# Tuning a nanobody against small, acid-soluble spore protein I

The target is small, acid-soluble spore protein I from Bacillales. Its site is mostly helical and mixes small hydrophobic side chains with polar and charged ones, several of them acidic.

Target sequence: MDLDLRKAVIHNVKEDTQDQLKDTIVDAIQRGEEKMLPGLGVLFEVIWNHADTQEQKMMLETLEQGLSQA

Starting nanobody (VHH): AVQLQASGGGFVQPGGSLRLSCAASGFTIRYKGIGWFRQAPGKEREFVSYISWSGGETYYADSVKGRFTISRDNSKNTVYLQMNSLRAEDTATYYCAKIKGVVGSFNASSYRYWGQGTQVTVSS

All structures and binding outcomes here are computer predictions, not measurements. Numbering is sequential along each chain, with no antibody scheme applied. Each mutant is made from, and compared with, the best design so far, which I call the template.

## Arg112His

Arg112, in the binder's CDR3, forms salt bridges with target Asp16 and Asp23 and hydrogen bonds with Thr24 and the Gln20 backbone. What Arg112His does to predicted binding is weaken it greatly. No reliable pose emerges, but a shorter, mostly neutral histidine probably cannot bridge both aspartates.

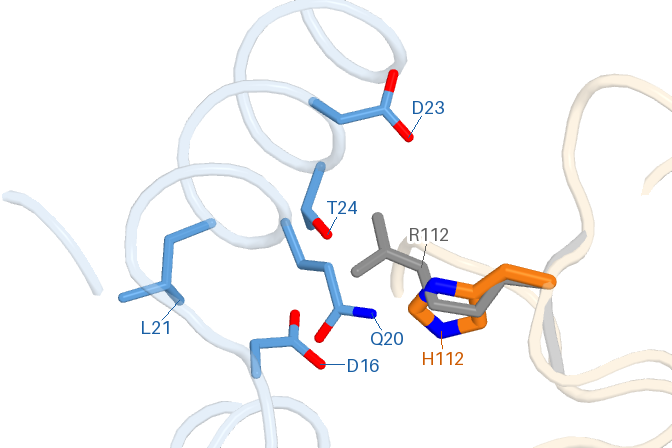
Arg112His overlaid on the template pose, with the old side chain gray, the new one orange, and target residues including Asp16 and Asp23 blue. The close-ups each come from a single predicted structure, whose polar contacts are dashed; the description keeps to bonds found in a majority of the models.

## Lys32Arg

CDR1 Lys32 pairs with target Glu15, touches Asn12 and hydrogen-bonds to the His11 backbone. Predicted affinity after Lys32Arg is reduced. The new contacts are uncertain. Since the charge is kept, arginine's length or broader tip may be the problem.

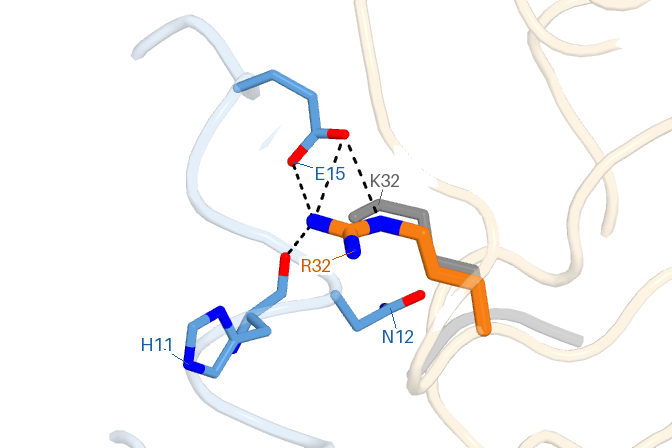
Lys32Arg beside target His11, Asn12 and Glu15.

## Lys100Ser + Val103Tyr

In CDR3, Lys100 forms a salt bridge with target Asp23 and contacts Asp27. Binder Val103 rests against target Lys35 and Met36, its backbone bonding to Arg31. With both substitutions applied, binding is expected to fall sharply. The mutant cannot be placed reliably, and either the lost charge or the added bulk could be responsible.

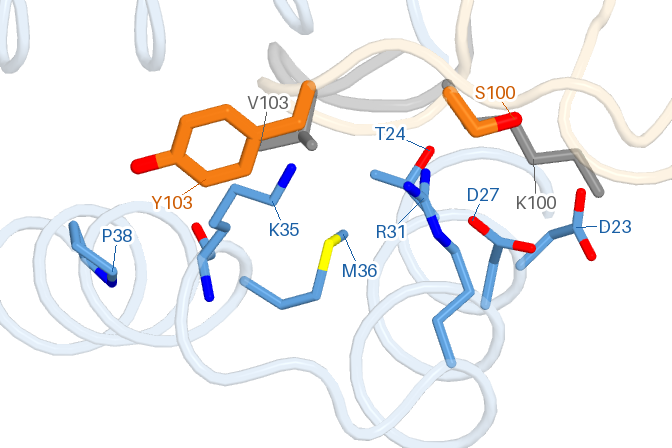
Lys100Ser + Val103Tyr on the template pose, near target Asp23, Asp27, Lys35 and Met36.

## Tyr31Arg + Ser110Tyr

CDR1 Tyr31 lies against target Lys7, Ala8 and His11, while CDR3 Ser110 hydrogen-bonds to target Asp27. Modelled binding deteriorates severely versus the template, leaving no trustworthy pose. Arginine may be repelled by target Lys7, and tyrosine may not fit where serine sits, but the effects cannot be separated.

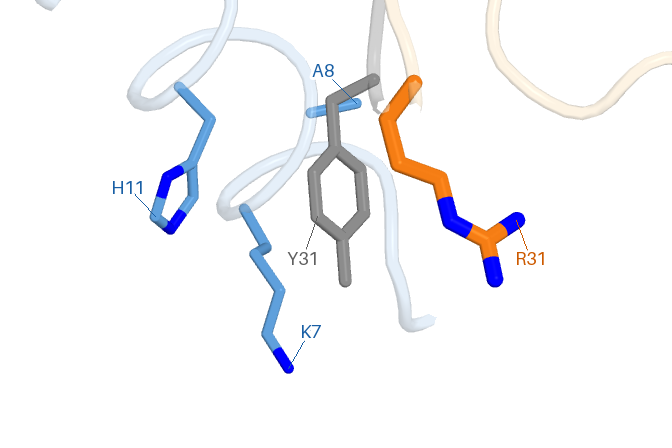
Tyr31Arg on the template pose, with target Lys7, Ala8 and His11.

## Lys100His

This substitution changes only the binder lysine that contacts target Asp23 and Asp27. Its predicted effect is to weaken binding greatly. The geometry is unresolved, though an acidic patch would plausibly prefer lysine's full positive charge and longer reach.

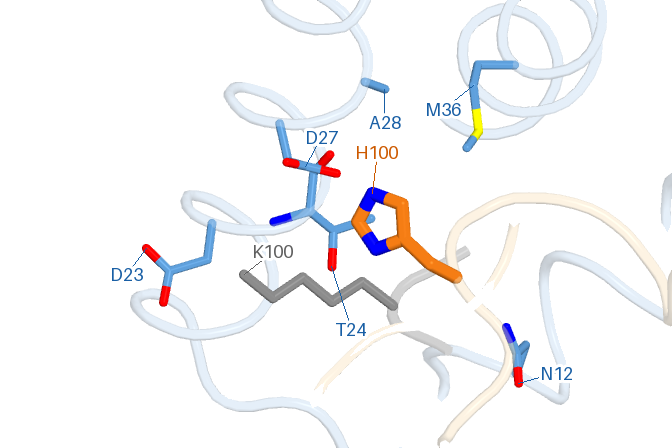
Lys100His near target Asp23, Thr24 and Asp27.

## Trp53Lys

CDR2 Trp53 covers target Asp2, Asp4 and Ala8. Computed affinity after Trp53Lys is much lower, with no dependable pose. A lysine near two aspartates looks attractive on paper, but the broad indole surface probably offers more than an exposed charge pair would.

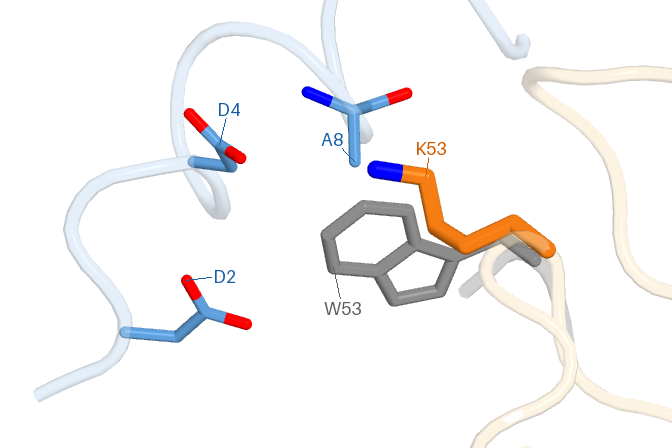
Trp53Lys on the template pose, with target Asp2, Asp4 and Ala8.

## Tyr31Ile

Here isoleucine replaces the binder ring that meets target Lys7, Ala8 and His11. With Tyr31Ile applied, binding is predicted to drop steeply. The new contacts cannot be assigned, but hydrophobicity alone seems insufficient: a short, branched side chain may cover this helix less well than a flat ring.

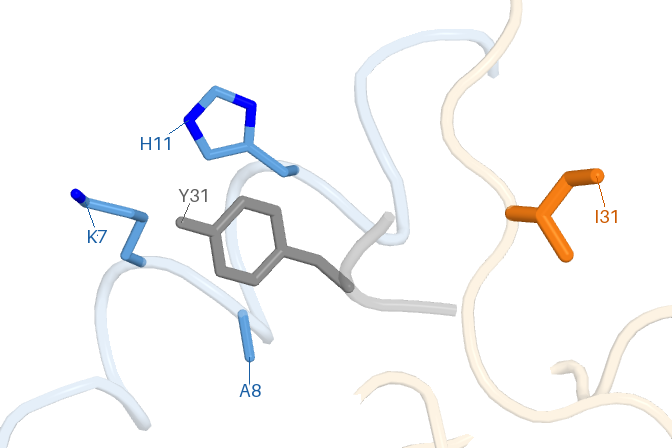
Tyr31Ile on the template pose, facing target Lys7, Ala8 and His11.

## Tyr31Thr + Gly101Val

The same tyrosine changes along with CDR3 Gly101, whose backbone hydrogen-bonds to target Asn12. Predicted binding deteriorates versus the template, and the pose is uncertain. Losing the ring could cost packing, while valine could restrict the loop's backbone.

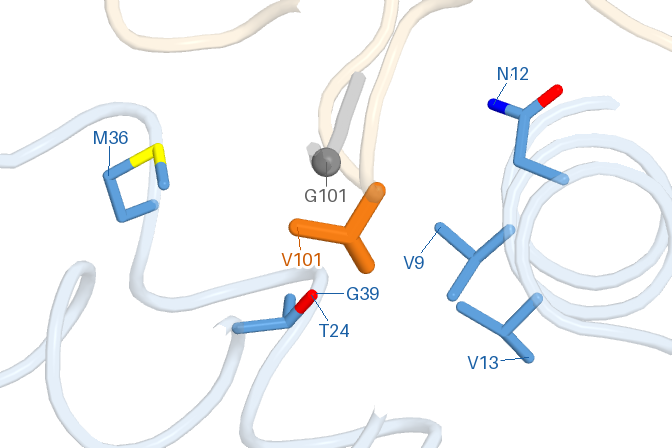
Gly101Val among target Val9, Asn12, Thr24 and Met36.

## Ile99Leu

CDR3 Ile99 only grazes target Asn12 and Arg31. What Ile99Leu does to modelled binding is strengthen it. Leucine merely brushes Asn12, and binder Tyr113 loses its hydrogen bond to target Asp16, so the contacts do not explain the gain. This mutant becomes the template.

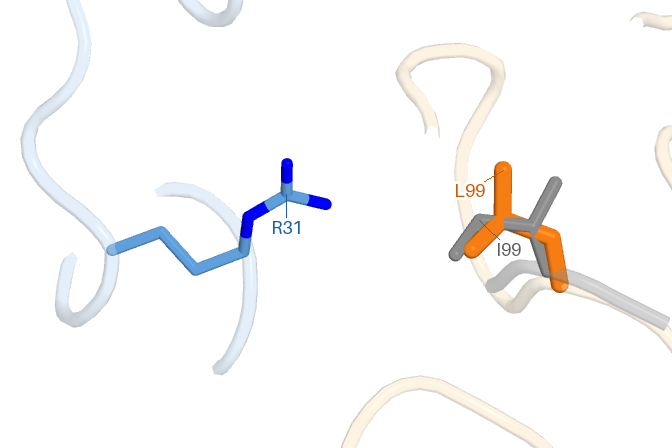
Ile99Leu beside target Arg31.

## Gly26Tyr + Val102Asn

CDR1 Gly26 has marginal contact with target Glu15, and CDR3 Val102 sits against target Val9 and Asn12. Predicted affinity after the pair is greatly reduced, with no credible pose. A polar amide may suit the Val9 surface poorly, although the new tyrosine could also disturb CDR1.

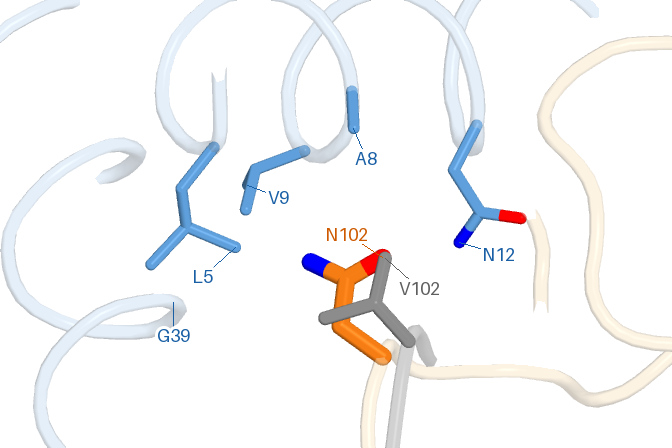
Val102Asn on the template pose, near target Ala8, Val9 and Asn12.

## Lys100Asn

In this template, binder Lys100 pairs with target Asp23, contacts Thr24 and Asp27, and bonds to Asn12 through its backbone. With Lys100Asn applied, binding is expected to be far weaker. The placement is again unreliable, but the result fits a need for a long, positive side chain here.

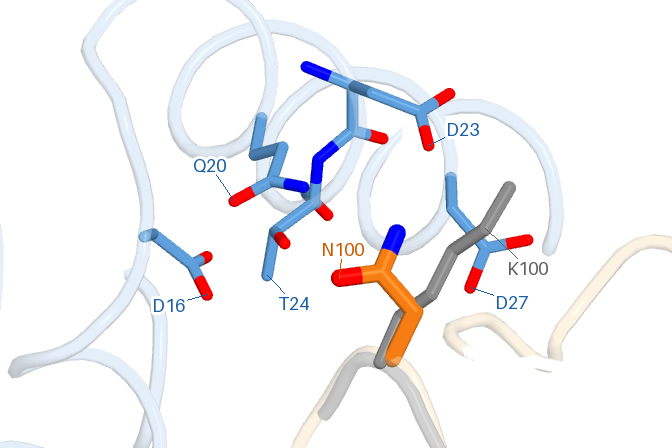
Lys100Asn on the template pose, with target Asp23, Thr24 and Asp27.

## Arg112His on the Leu99 template

Binder Arg112 still links target Asp16, Gln20, Asp23 and Thr24. With histidine there, computed binding deteriorates sharply versus the template. No convincing pose results, and the lost salt bridges remain a plausible cause in this background.

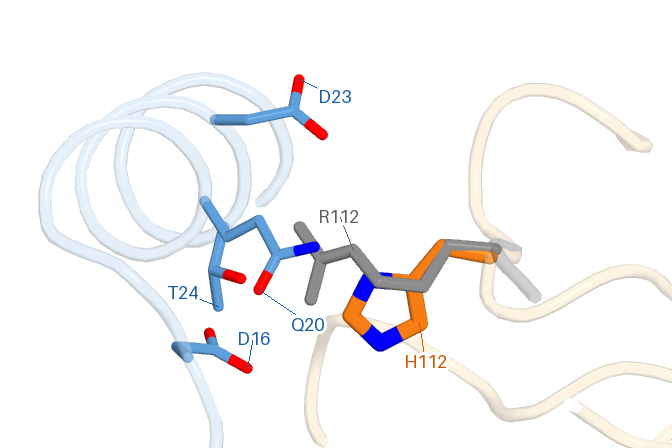
Arg112His on the template pose, near target Asp16, Gln20, Asp23 and Thr24.

## Gly101Asn

Binder Gly101 offers only its backbone hydrogen bond to target Asn12. The predicted effect of Gly101Asn is to strengthen binding. Asparagine trades that bond for hydrogen bonds to target Asp27 and the Thr24 backbone, and it touches Met36, while binder Lys100 loses contact with Thr24. The small amide probably reaches polar partners that glycine cannot. Asn101 joins Leu99 in the template.

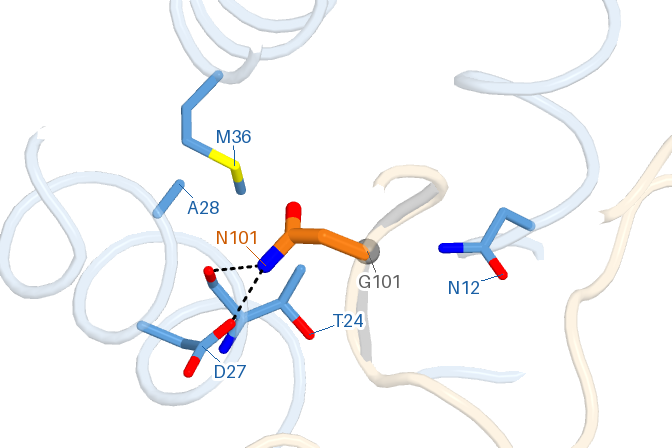
Gly101Asn among target Asn12, Thr24, Asp27 and Met36.

## Asn101Val + Val102Gln

Binder Asn101 engages target Thr24, Asp27 and Met36, and its neighbor Val102 lies on target Ala8, Val9 and Asn12. Modelled affinity after these substitutions is much reduced.

Val101 keeps only the Met36 contact. Gln102 retains the packing and adds a hydrogen bond to the Ala8 backbone, and binder Tyr113 regains its bond to target Asp16. Losing asparagine's bonds may outweigh these additions, but burying glutamine could carry its own cost.

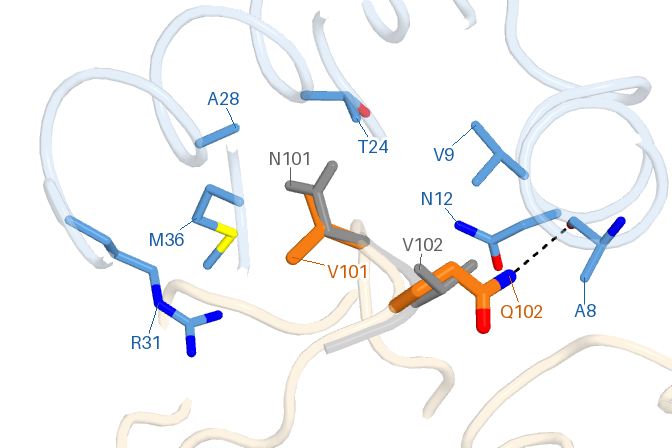
Asn101Val + Val102Gln with target Ala8, Val9, Asn12, Thr24 and Met36.

## Val102Leu

Now binder Val102 alone changes, on the surface formed by target Ala8, Val9 and Asn12. With Val102Leu applied, predicted binding is roughly maintained. Leucine touches the same residues, which suggests that the extra carbon fits but adds little. The template keeps valine.

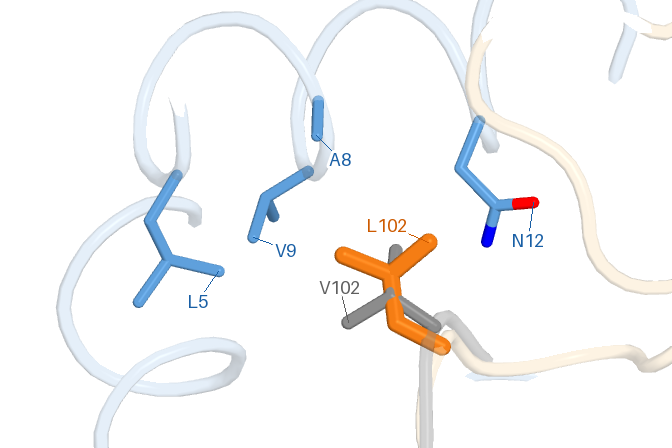
Val102Leu against target Leu5, Ala8, Val9 and Asn12.

## Val103Gln + Arg112His

Binder Val103 contacts target Lys35 and Met36, with a backbone bond to Arg31, while binder Arg112 bridges target Asp16 and Asp23. Predicted binding improves over the template, and both substitutions are kept.

Gln103 preserves valine's contacts and adds a hydrogen bond to the Lys35 backbone. His112 only skims target Asp16, Gln20 and Thr24. Binder Tyr113 bonds to Asp16 again, and binder Lys100 regains contact with Thr24 but loses its Asp23 salt bridge.

Arg112His alone is strongly unfavorable in earlier templates, so its effect appears to depend on context. Asn101 and Gln103 may anchor CDR3 well enough to make the arginine dispensable, but neither new substitution is isolated in this background.

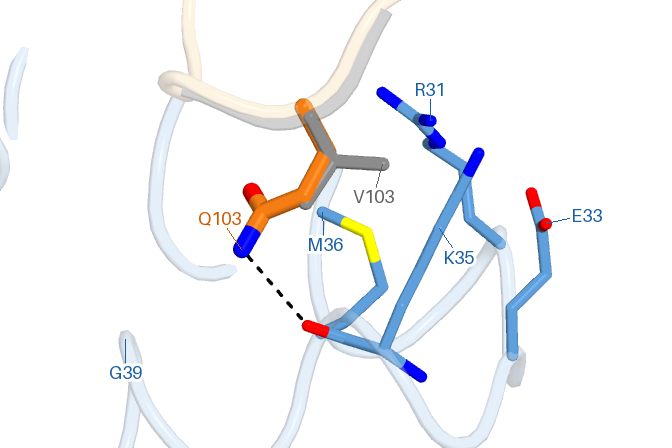
Val103Gln near target Arg31, Lys35 and Met36.

## What the target wants from a binder

The best design carries Ile99Leu + Gly101Asn + Val103Gln + Arg112His. It is predicted to bind far better than the start, with moderate confidence in the modelled interface.

Final sequence: AVQLQASGGGFVQPGGSLRLSCAASGFTIRYKGIGWFRQAPGKEREFVSYISWSGGETYYADSVKGRFTISRDNSKNTVYLQMNSLRAEDTATYYCAKLKNVQGSFNASSYHYWGQGTQVTVSS

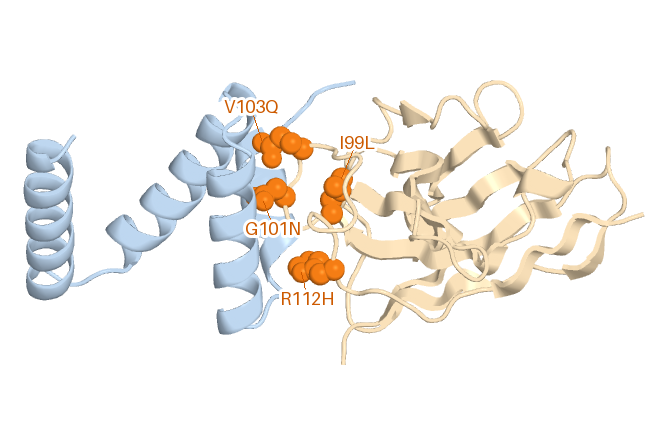
The final complex, with the target pale blue, the binder pale orange, and side chains that differ from the start as orange spheres.

The predictions favor aromatic side chains at binder positions 31 and 53, covering the target around Ala8, and lysine at 32 facing target Glu15. Binder Lys98, never varied, hydrogen-bonds to target Asn12.

Further along CDR3, they favor leucine at 99, for unclear reasons, and lysine at 100 beside target Asp23 and Asp27, even without a final salt bridge. Asparagine at 101 reaches target Thr24 and Asp27, and valine or leucine at 102 covers target Ala8 and Val9. Glutamine at 103, bonding to the target's Lys35 backbone, is favored together with His112.

They argue against replacing the two aromatics, shortening Lys100, or giving up Arg112 without supporting changes elsewhere in CDR3. Valine at 101 and polar residues at 102 also look unfavorable, though that evidence comes only from paired substitutions.